The target is an alginate lyase 2 domain-containing protein from Pararhizobium antarcticum.

Target sequence: MDGQGDEYQWRIADGGHLAATLVVDELPMTSASKPGRIIIGQIHGPDDELCRLYFDNGKLYFMDDKAGEAMEETQFDLVDTAGNPTNIRLGDEFSYTIDVDGKSLVVSATHEGTTYSATDIISRFWVDKDLYFKAGAYIQVGKPGSKARAVGTGQGKVTFTALTRPTHDIFRKPSAREIDQDDDSEG

Starting nanobody, numbered sequentially along the chain: QVQLVESGGGVVQAGGSLRLSCAASGSNFKLDTVAWYRQAPGNVRRLVAAILGDDDEINYEDSVRGRFTISRDNAENTVSLQMNSLKPEDTAIYYCNVDYLDRDDDSWSASWGQGTQVTVSS

Computed backbone of the complex, before any changes:
Amino acid sequence: MDGQGDEYQWRIADGGHLAATLVVDELPMTSASKPGRIIIGQIHGPDDELCRLYFDNGKLYFMDDKAGEAMEETQFDLVDTAGNPTNIRLGDEFSYTIDVDGKSLVVSATHEGTTYSATDIISRFWVDKDLYFKAGAYIQVGKPGSKARAVGTGQGKVTFTALTRPTHDIFRKPSAREIDQDDDSEG
Amino acid sequence: QVQLVESGGGVVQAGGSLRLSCAASGSNFKLDTVAWYRQAPGNVRRLVAAILGDDDEINYEDSVRGRFTISRDNAENTVSLQMNSLKPEDTAIYYCNVDYLDRDDDSWSASWGQGTQVTVSS
């Protein structure tokens, strides 16, 4: 559906850059009464995601996909130079970037003046795919028997104060306008 | 479909060395980017070293730079990881990962090995 993102599709060879400044306002709850995770940024292909950046109760990590199959995904925790993960509270402002340059994928975040990052190499599987960025709050809990990885309820809410990504109109400046919080679809 | 078999893992004392090997087999293929990843107990799989297919640029995780050397032999379709000055923190299952071109249909794919255990005793 073109309406989601309505954005410039790009190829690995062109590179891509998503940058955001945001606050996570609310997380869903699992059936075990624990905060459920959300996805806050993605690189999406025709049928699957190359990269999903998760906010998991203050910890940032991304999953990437080597061959377009879920069983091939690997998790990469964003860590500072000492190897410490993020610990971002609800209501804290932070920023992230998702960068593709050549076959290098670099995901970075800055919180309270500290930069956290992780890097992986993009599989050649993605080289001939039309890609686009997504930013929002995509919940990862659902009803029993759904495609969600966890049973749970509620919603994720994020407030974006800055967002930069490729668009059809590459001369448009980033807007401080919010991103649609309900842009997730049940999977 | 390309299959990968890792070998060379084992138990070694701190300060010692091991050489891992990954042999690729299959019909009518060409390896591109080749890499080693590792997964320590209780942790996620992380990139250790790679040789990029486009320009043969070599990338290393910071903690192994200067101690580990990735290499490849295109004639034998093998990828190797020489691990020197091993530390207990290097204890992990090591996985080979490759991108490859299937020359029968000109498609790109990737394969993972089943992993080989490296245990470094203090």

All structures here are computed, and so is every verdict on whether a mutation strengthens, weakens or preserves binding; none is measured.

## Variant 1: Asp99Thr

Asp99Thr, in the binder's CDR3, is predicted to impair binding. Asp99 lies against target Ser123 and Arg124, hydrogen bonding to the former and to the backbone of the latter. The variant cannot be placed reliably, suggesting that a shorter, neutral side chain cannot stand in for this carboxylate.

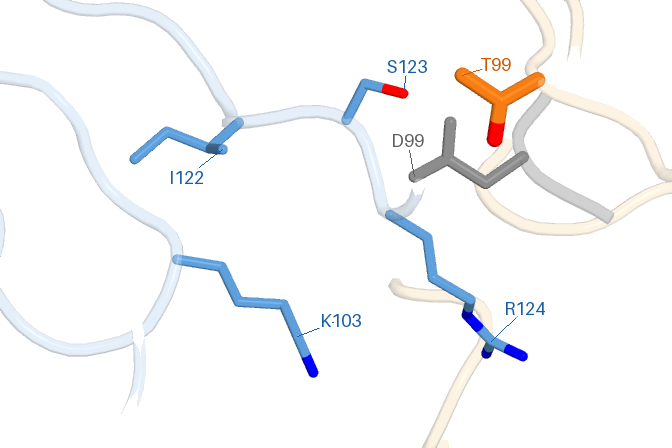
Asp99Thr near Ser123 and Arg124, with the old side chain in gray, the new one in orange and target residues in blue. Throughout, dashed lines are the polar contacts of just the one model drawn; a bond that most other predictions lack is treated as absent in the text.

## Variant 2: Ala50Lys and Asp99Tyr

Combining Ala50Lys in CDR2 with Asp99Tyr reduces predicted binding, and the binding mode becomes uncertain. A long, charged side chain replaces an alanine that grazes the target's hydrophobic Ile121, while a bulky ring replaces the hydrogen-bonding aspartate. Either could be responsible.

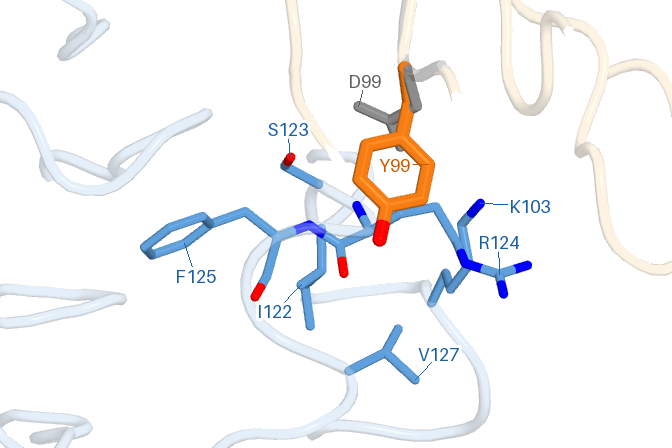
Asp99Tyr near target Ser123, Arg124 and Phe125, with the variant superimposed on the earlier pose.

## Variant 3: Asp32Gln

The CDR1 mutation Asp32Gln underperforms in silico. Asp32 forms salt bridges with target Lys103 and Arg124, which a neutral amide cannot reproduce. Losing that attraction may be why no dependable pose emerges.

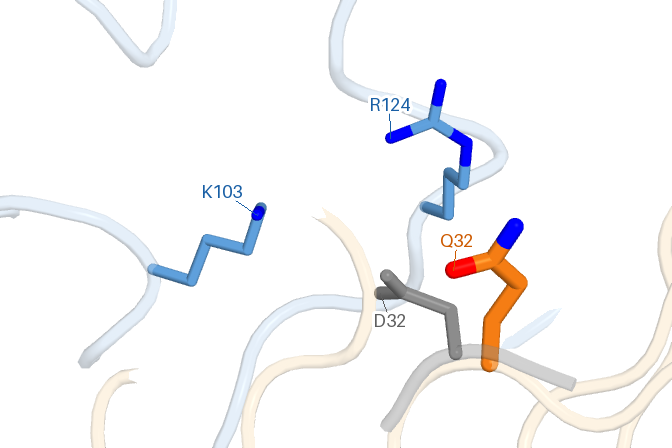
Asp32Gln beside target Lys103 and Arg124.

## Variant 4: Asn97Glu

With Asn97Glu in CDR3, predicted binding is essentially unchanged. Glutamate rests against target Lys66, which asparagine only brushes, but binder Asp99 loses its hydrogen bond to target Ser123 and its packing against Arg124. Gain and loss may cancel, and the starting design is retained.

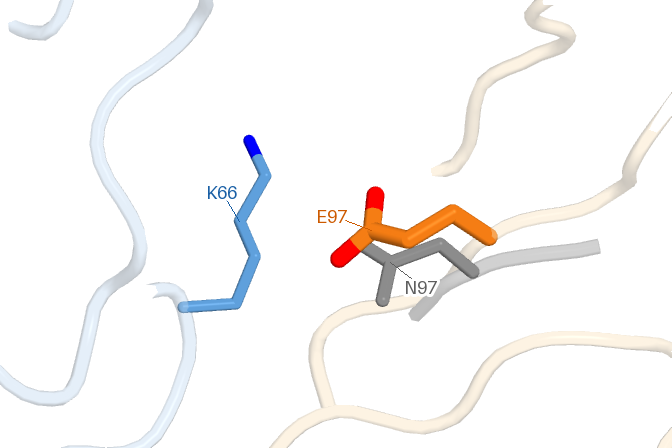
Asn97Glu beside target Lys66.

## Variant 5: Asp32Leu

Asp32Leu is predicted to impair binding and yields no reliable pose. Leucine is close to aspartate in size but cannot pair with target Lys103 or Arg124. Since polar glutamine also falls short, the negative charge appears to be what matters.

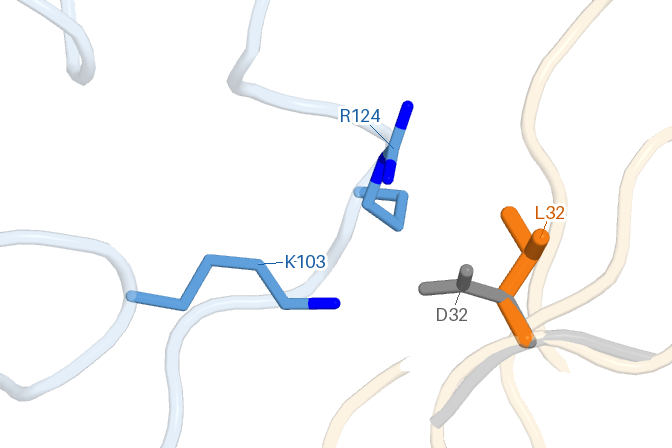
Asp32Leu near target Lys103 and Arg124, with the variant superimposed on the earlier pose.

## Variant 6: Asn28Asp and Leu52Phe

Asn28Asp in CDR1 and Leu52Phe in CDR2 together improve predicted binding, and both are carried forward. Residue 28 makes no lasting contact in either form. Leu52 packs against target Ile121, whereas the larger phenylalanine also reaches Lys103. That lysine trades its salt bridge with binder Asp32 for bridges with Asp55 and Glu57. Broader packing and reorganized charge pairs plausibly explain the gain, although neither mutation is tested alone.

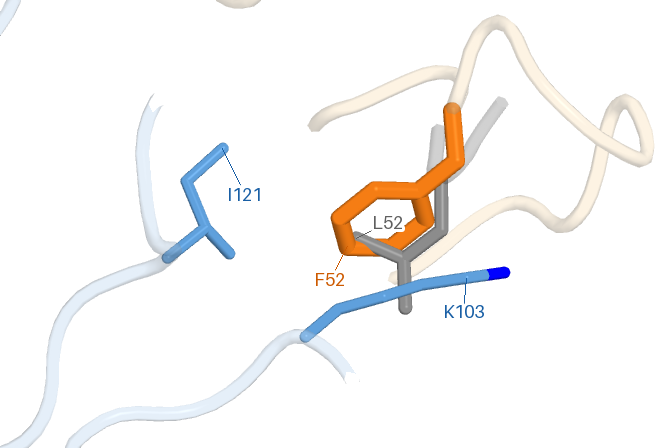
Leu52Phe beside target Lys103 and Ile121.

## Variant 7: Glu57Tyr

Glu57Tyr, in CDR2, underperforms the best design so far in silico. Glutamate forms a salt bridge with target Lys103, while tyrosine finds no stable partner. The variant appears to surrender a polar contact for nothing in return.

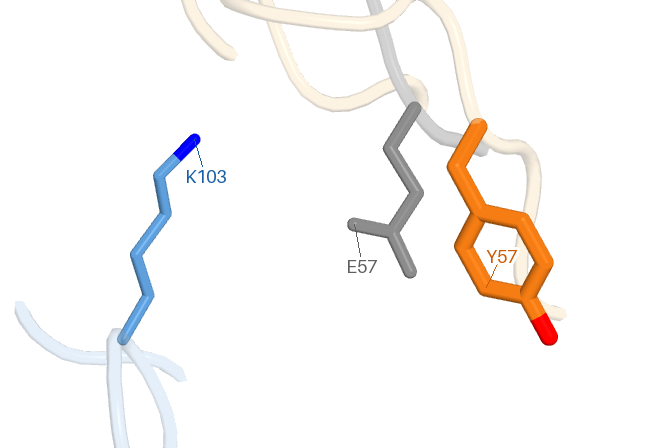
Glu57Tyr near target Lys103.

## Variant 8: Ile58Thr

Ile58Thr, also in CDR2, is predicted to improve binding and is kept. Neither residue engages the target consistently, and the only change elsewhere is that binder Trp112 stops packing against target Glu72. The contacts do not explain the gain.

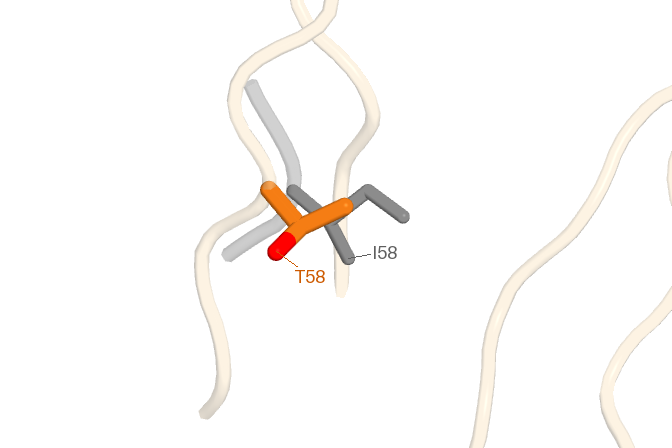
Ile58Thr, with no target residue close enough to be drawn.

## Variant 9: Asp99Glu and Trp108Phe

The CDR3 pair Asp99Glu and Trp108Phe sharply reduces predicted binding. Glutamate keeps both hydrogen bonds but no longer packs against target Arg124. Phenylalanine meets target Arg124 and Phe125 as tryptophan does, though with a smaller ring. Elsewhere, binder Asp54 gains packing on Arg124 and binder Val44 loses it on target Gln75. The fit around this target helix may be sensitive to side-chain size, but the two effects cannot be separated.

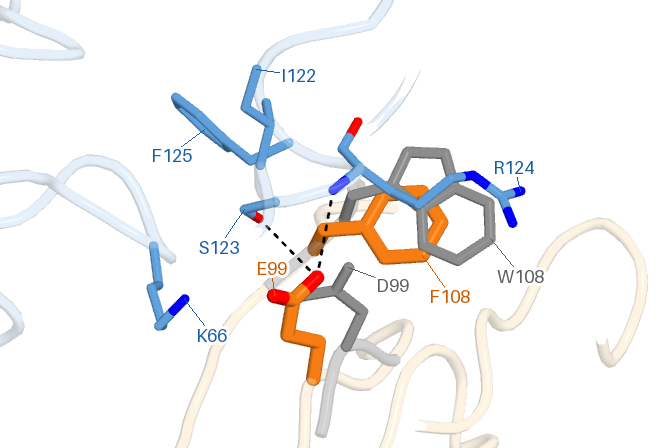
Asp99Glu and Trp108Phe near target Ser123, Arg124 and Phe125.

## Variant 10: Phe52Tyr and Ala110Trp

Phe52Tyr with Ala110Trp in CDR3 underperforms by a wide margin in silico, and no trustworthy pose is found. Tyrosine adds a hydroxyl to the ring lying against target Lys103 and Ile121, while tryptophan adds considerable bulk where alanine sits against target Lys66. Crowding at either site is possible.

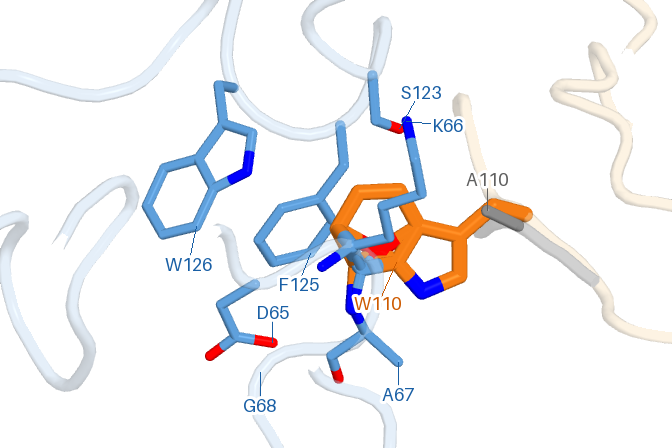
Ala110Trp near target Lys66, Ala67 and Phe125.

## Variant 11: Glu57Ser

Glu57Ser is predicted to impair binding. Serine still reaches target Lys103, but through a hydrogen bond in place of a salt bridge. In this background, the neutral contact seems an incomplete substitute.

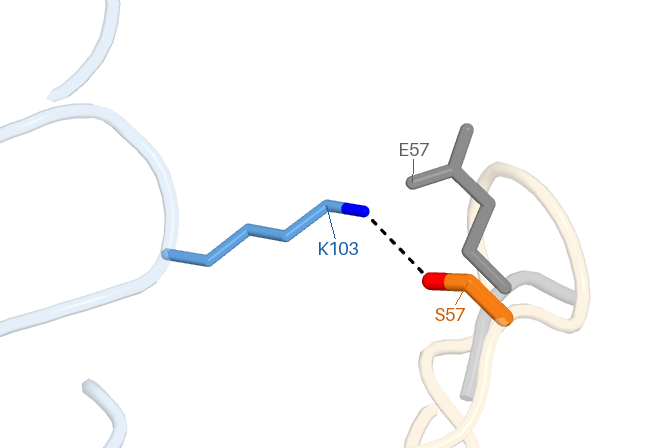
Glu57Ser beside target Lys103.

## Variant 12: Thr33Ser, Ala35Leu and Asp55Ser

Thr33Ser and Ala35Leu in CDR1, together with Asp55Ser in CDR2, greatly reduce predicted binding. Residue 33 loses its faint contact with target Ile121, while Leu35 packs against that residue more fully than alanine does. Ser55 loses the salt bridge to target Lys103 and makes no replacement contact. That loss is a plausible cause, though the other mutations may contribute.

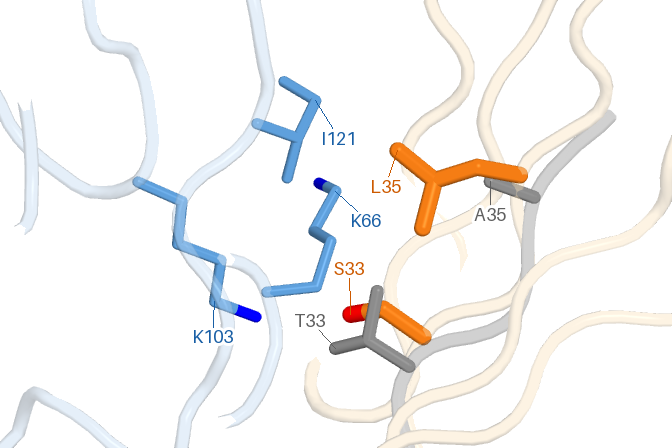
Ala35Leu and Thr33Ser near target Lys66, Lys103 and Ile121.

## Variant 13: Ser109Gly

Ser109Gly, in CDR3, underperforms in silico. Serine only skims target Ala67, and glycine loses even that contact. So small a loss explains little, although glycine may also make the loop more flexible.

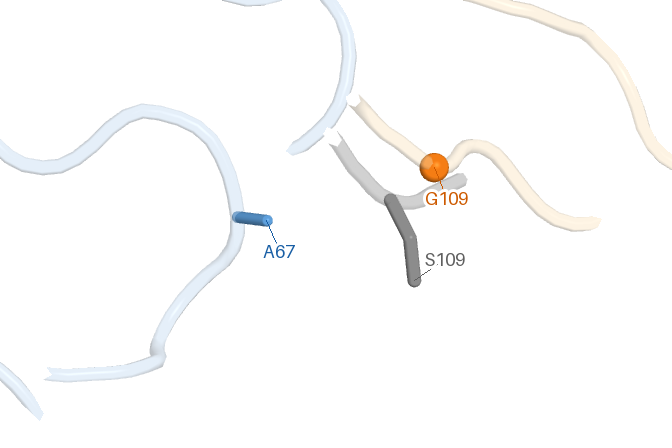
Ser109Gly near target Ala67.

## Variant 14: Ser109Arg

Ser109Arg improves predicted binding and joins the best design so far. Arginine touches target Ala67 as lightly as serine does, but binder Ala50 now packs against target Ile121. With no new bond from the arginine itself, the benefit may be indirect, arising from how the nanobody sits.

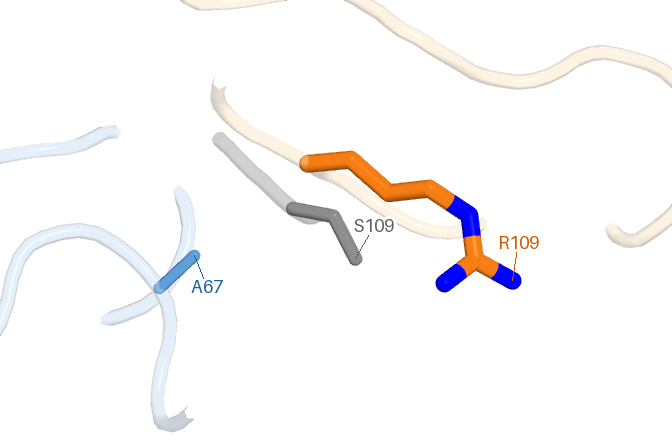
Ser109Arg near target Ala67.

## Variant 15: Asp54Tyr and Ala110His

Asp54Tyr in CDR2, paired with Ala110His, is predicted to impair binding severely. Asp54, which at this stage forms a salt bridge with target Lys103, gives way to a ring that packs against Lys103 and Arg124. Histidine exchanges alanine's light contacts with target Lys66 and Ala67 for packing and a backbone hydrogen bond at Glu72. Meanwhile, binder Asp99 loses both its packing and its backbone hydrogen bond at target Arg124. The new contacts apparently fail to repay these losses.

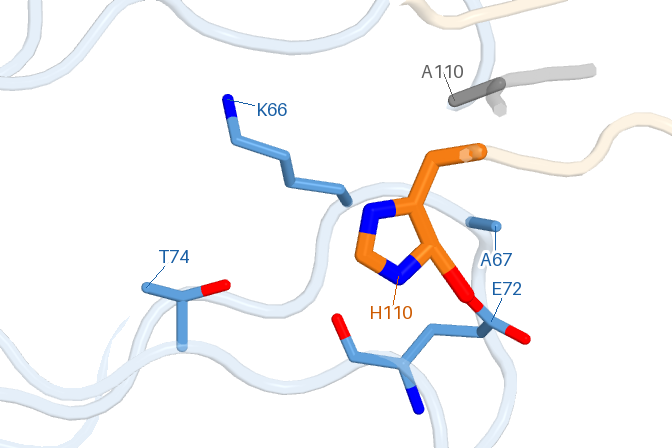
Ala110His near target Lys66, Ala67 and Glu72.

## Variant 16: Asp55Ile

With Asp55Ile, predicted binding is strongly reduced. Isoleucine makes no sustained contact where aspartate forms a salt bridge with target Lys103. The lysine also leaves binder Glu57, instead forming salt bridges with binder Asp32 and Asp99 and a hydrogen bond with Thr33. This single mutation suggests that Asp55 holds Lys103 against CDR2, in an arrangement that the alternative partners do not match.

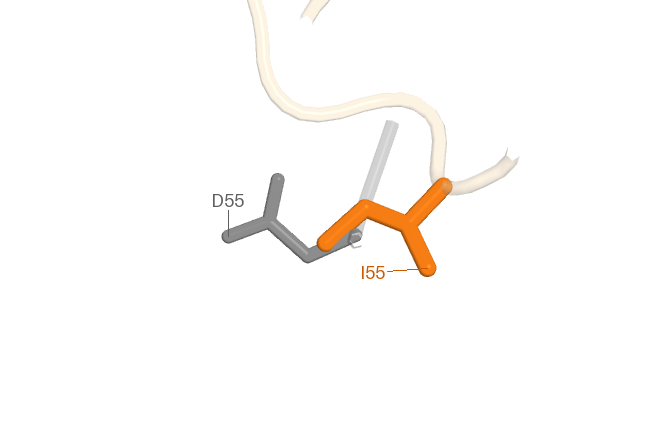
Asp55Ile, with the old binder superimposed on the new pose and no target residue near enough to show.

## Variant 17: Lys30Ser, Thr33Asn and Glu57Ser

Lys30Ser and Thr33Asn in CDR1, combined with Glu57Ser, outperform the best design so far in silico, and all three are adopted. Residue 30 has no persistent contact before or after. Asn33 lightly touches target Ile121, Ile122 and Arg124, where threonine grazes only Ile121, and Ser57 exchanges the salt bridge to target Lys103 for a hydrogen bond. Binder Ala35 and Leu47 gain packing against target Ile121 and Thr119, respectively. Because Glu57Ser alone underperforms in an earlier background, the surrounding mutations probably either offset its cost or change its effect.

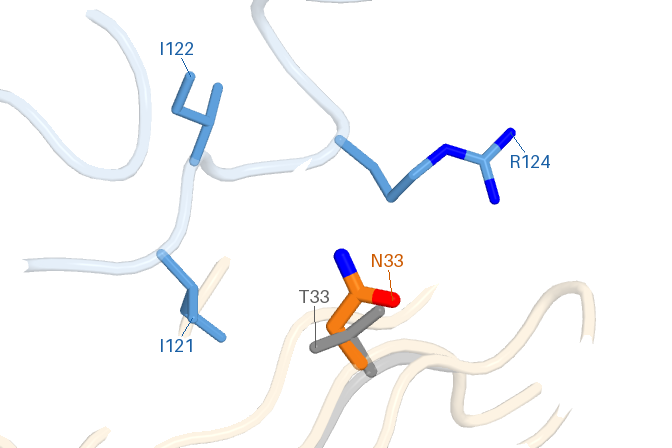
Thr33Asn near target Ile121, Ile122 and Arg124.

## Variant 18: Asn33Thr, Ser57Glu and Thr58Ile

The reversions Asn33Thr, Ser57Glu and Thr58Ile reduce predicted binding substantially. Glu57 regains its salt bridge with target Lys103, Thr33 grazes only target Ile121, and residue 58 still has no steady partner. Binder Ala35 loses its packing on Ile121, Leu47 shifts from target Thr119 to Ile121, and binder Arg46 loses a hydrogen bond to the backbone of target Asp77. Restoring one salt bridge seems insufficient to offset the altered fit, though no single reversion can be blamed.

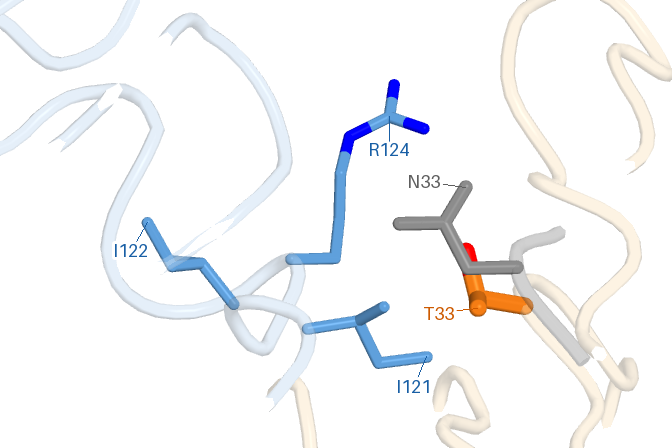
Asn33Thr near target Ile121, Ile122 and Arg124.

## The resulting design

Variant 17 is the best overall, carrying Asn28Asp, Lys30Ser, Thr33Asn, Leu52Phe, Glu57Ser, Ile58Thr and Ser109Arg. It far outperforms the starting nanobody in silico, and its interface is predicted with confidence.

Final sequence: QVQLVESGGGVVQAGGSLRLSCAASGSDFSLDNVAWYRQAPGNVRRLVAAIFGDDDSTNYEDSVRGRFTISRDNAENTVSLQMNSLKPEDTAIYYCNVDYLDRDDDSWRASWGQGTQVTVSS

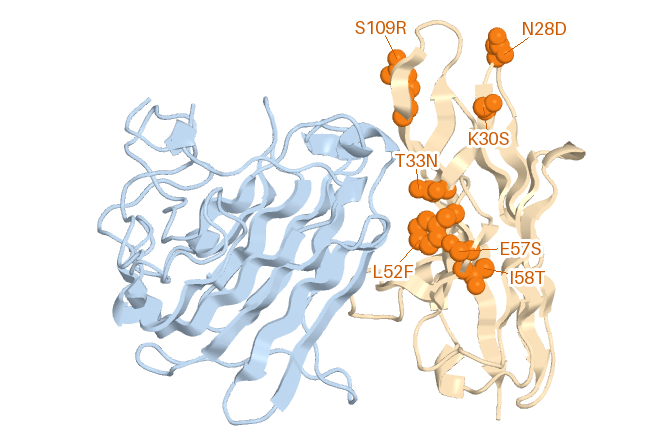
The final complex, with the target in pale blue, the binder in pale orange and side chains that differ from the start as orange spheres.

## What the target asks of a binder

The predictions favor acidic side chains facing the target's Lys103 and Arg124. Binder Asp54 and Asp55 pair with the lysine, supported by a hydrogen bond from residue 57, while Asp32 pairs with the arginine. Asp99 hydrogen bonds to target Ser123 and the Arg124 backbone. Every variant replacing one of these aspartates underperforms, with single mutations providing the evidence at 32, 55 and 99.

The modelled packing favors nonpolar side chains around target Ile121, supplied by binder Ala35, Ala50 and Phe52, and a large aromatic, Trp108, against target Arg124 and Phe125. The unmutated framework completes the interface: Tyr37 hydrogen bonds to target Lys66 and Asp120, while Val44, Arg46 and Trp112 meet the strand from Thr74 to Asp77. Thr58 and Arg109 are also favored, apparently for indirect reasons.

The predictions argue against neutralizing the aspartates, placing tyrosine at 57 or introducing glycine at 109. Bulky rings in place of Ala110 also look unfavorable, although they are tested only in combination. Added contacts appear to be of little value when they come at the expense of the polar network around target Lys103, Ser123 and Arg124.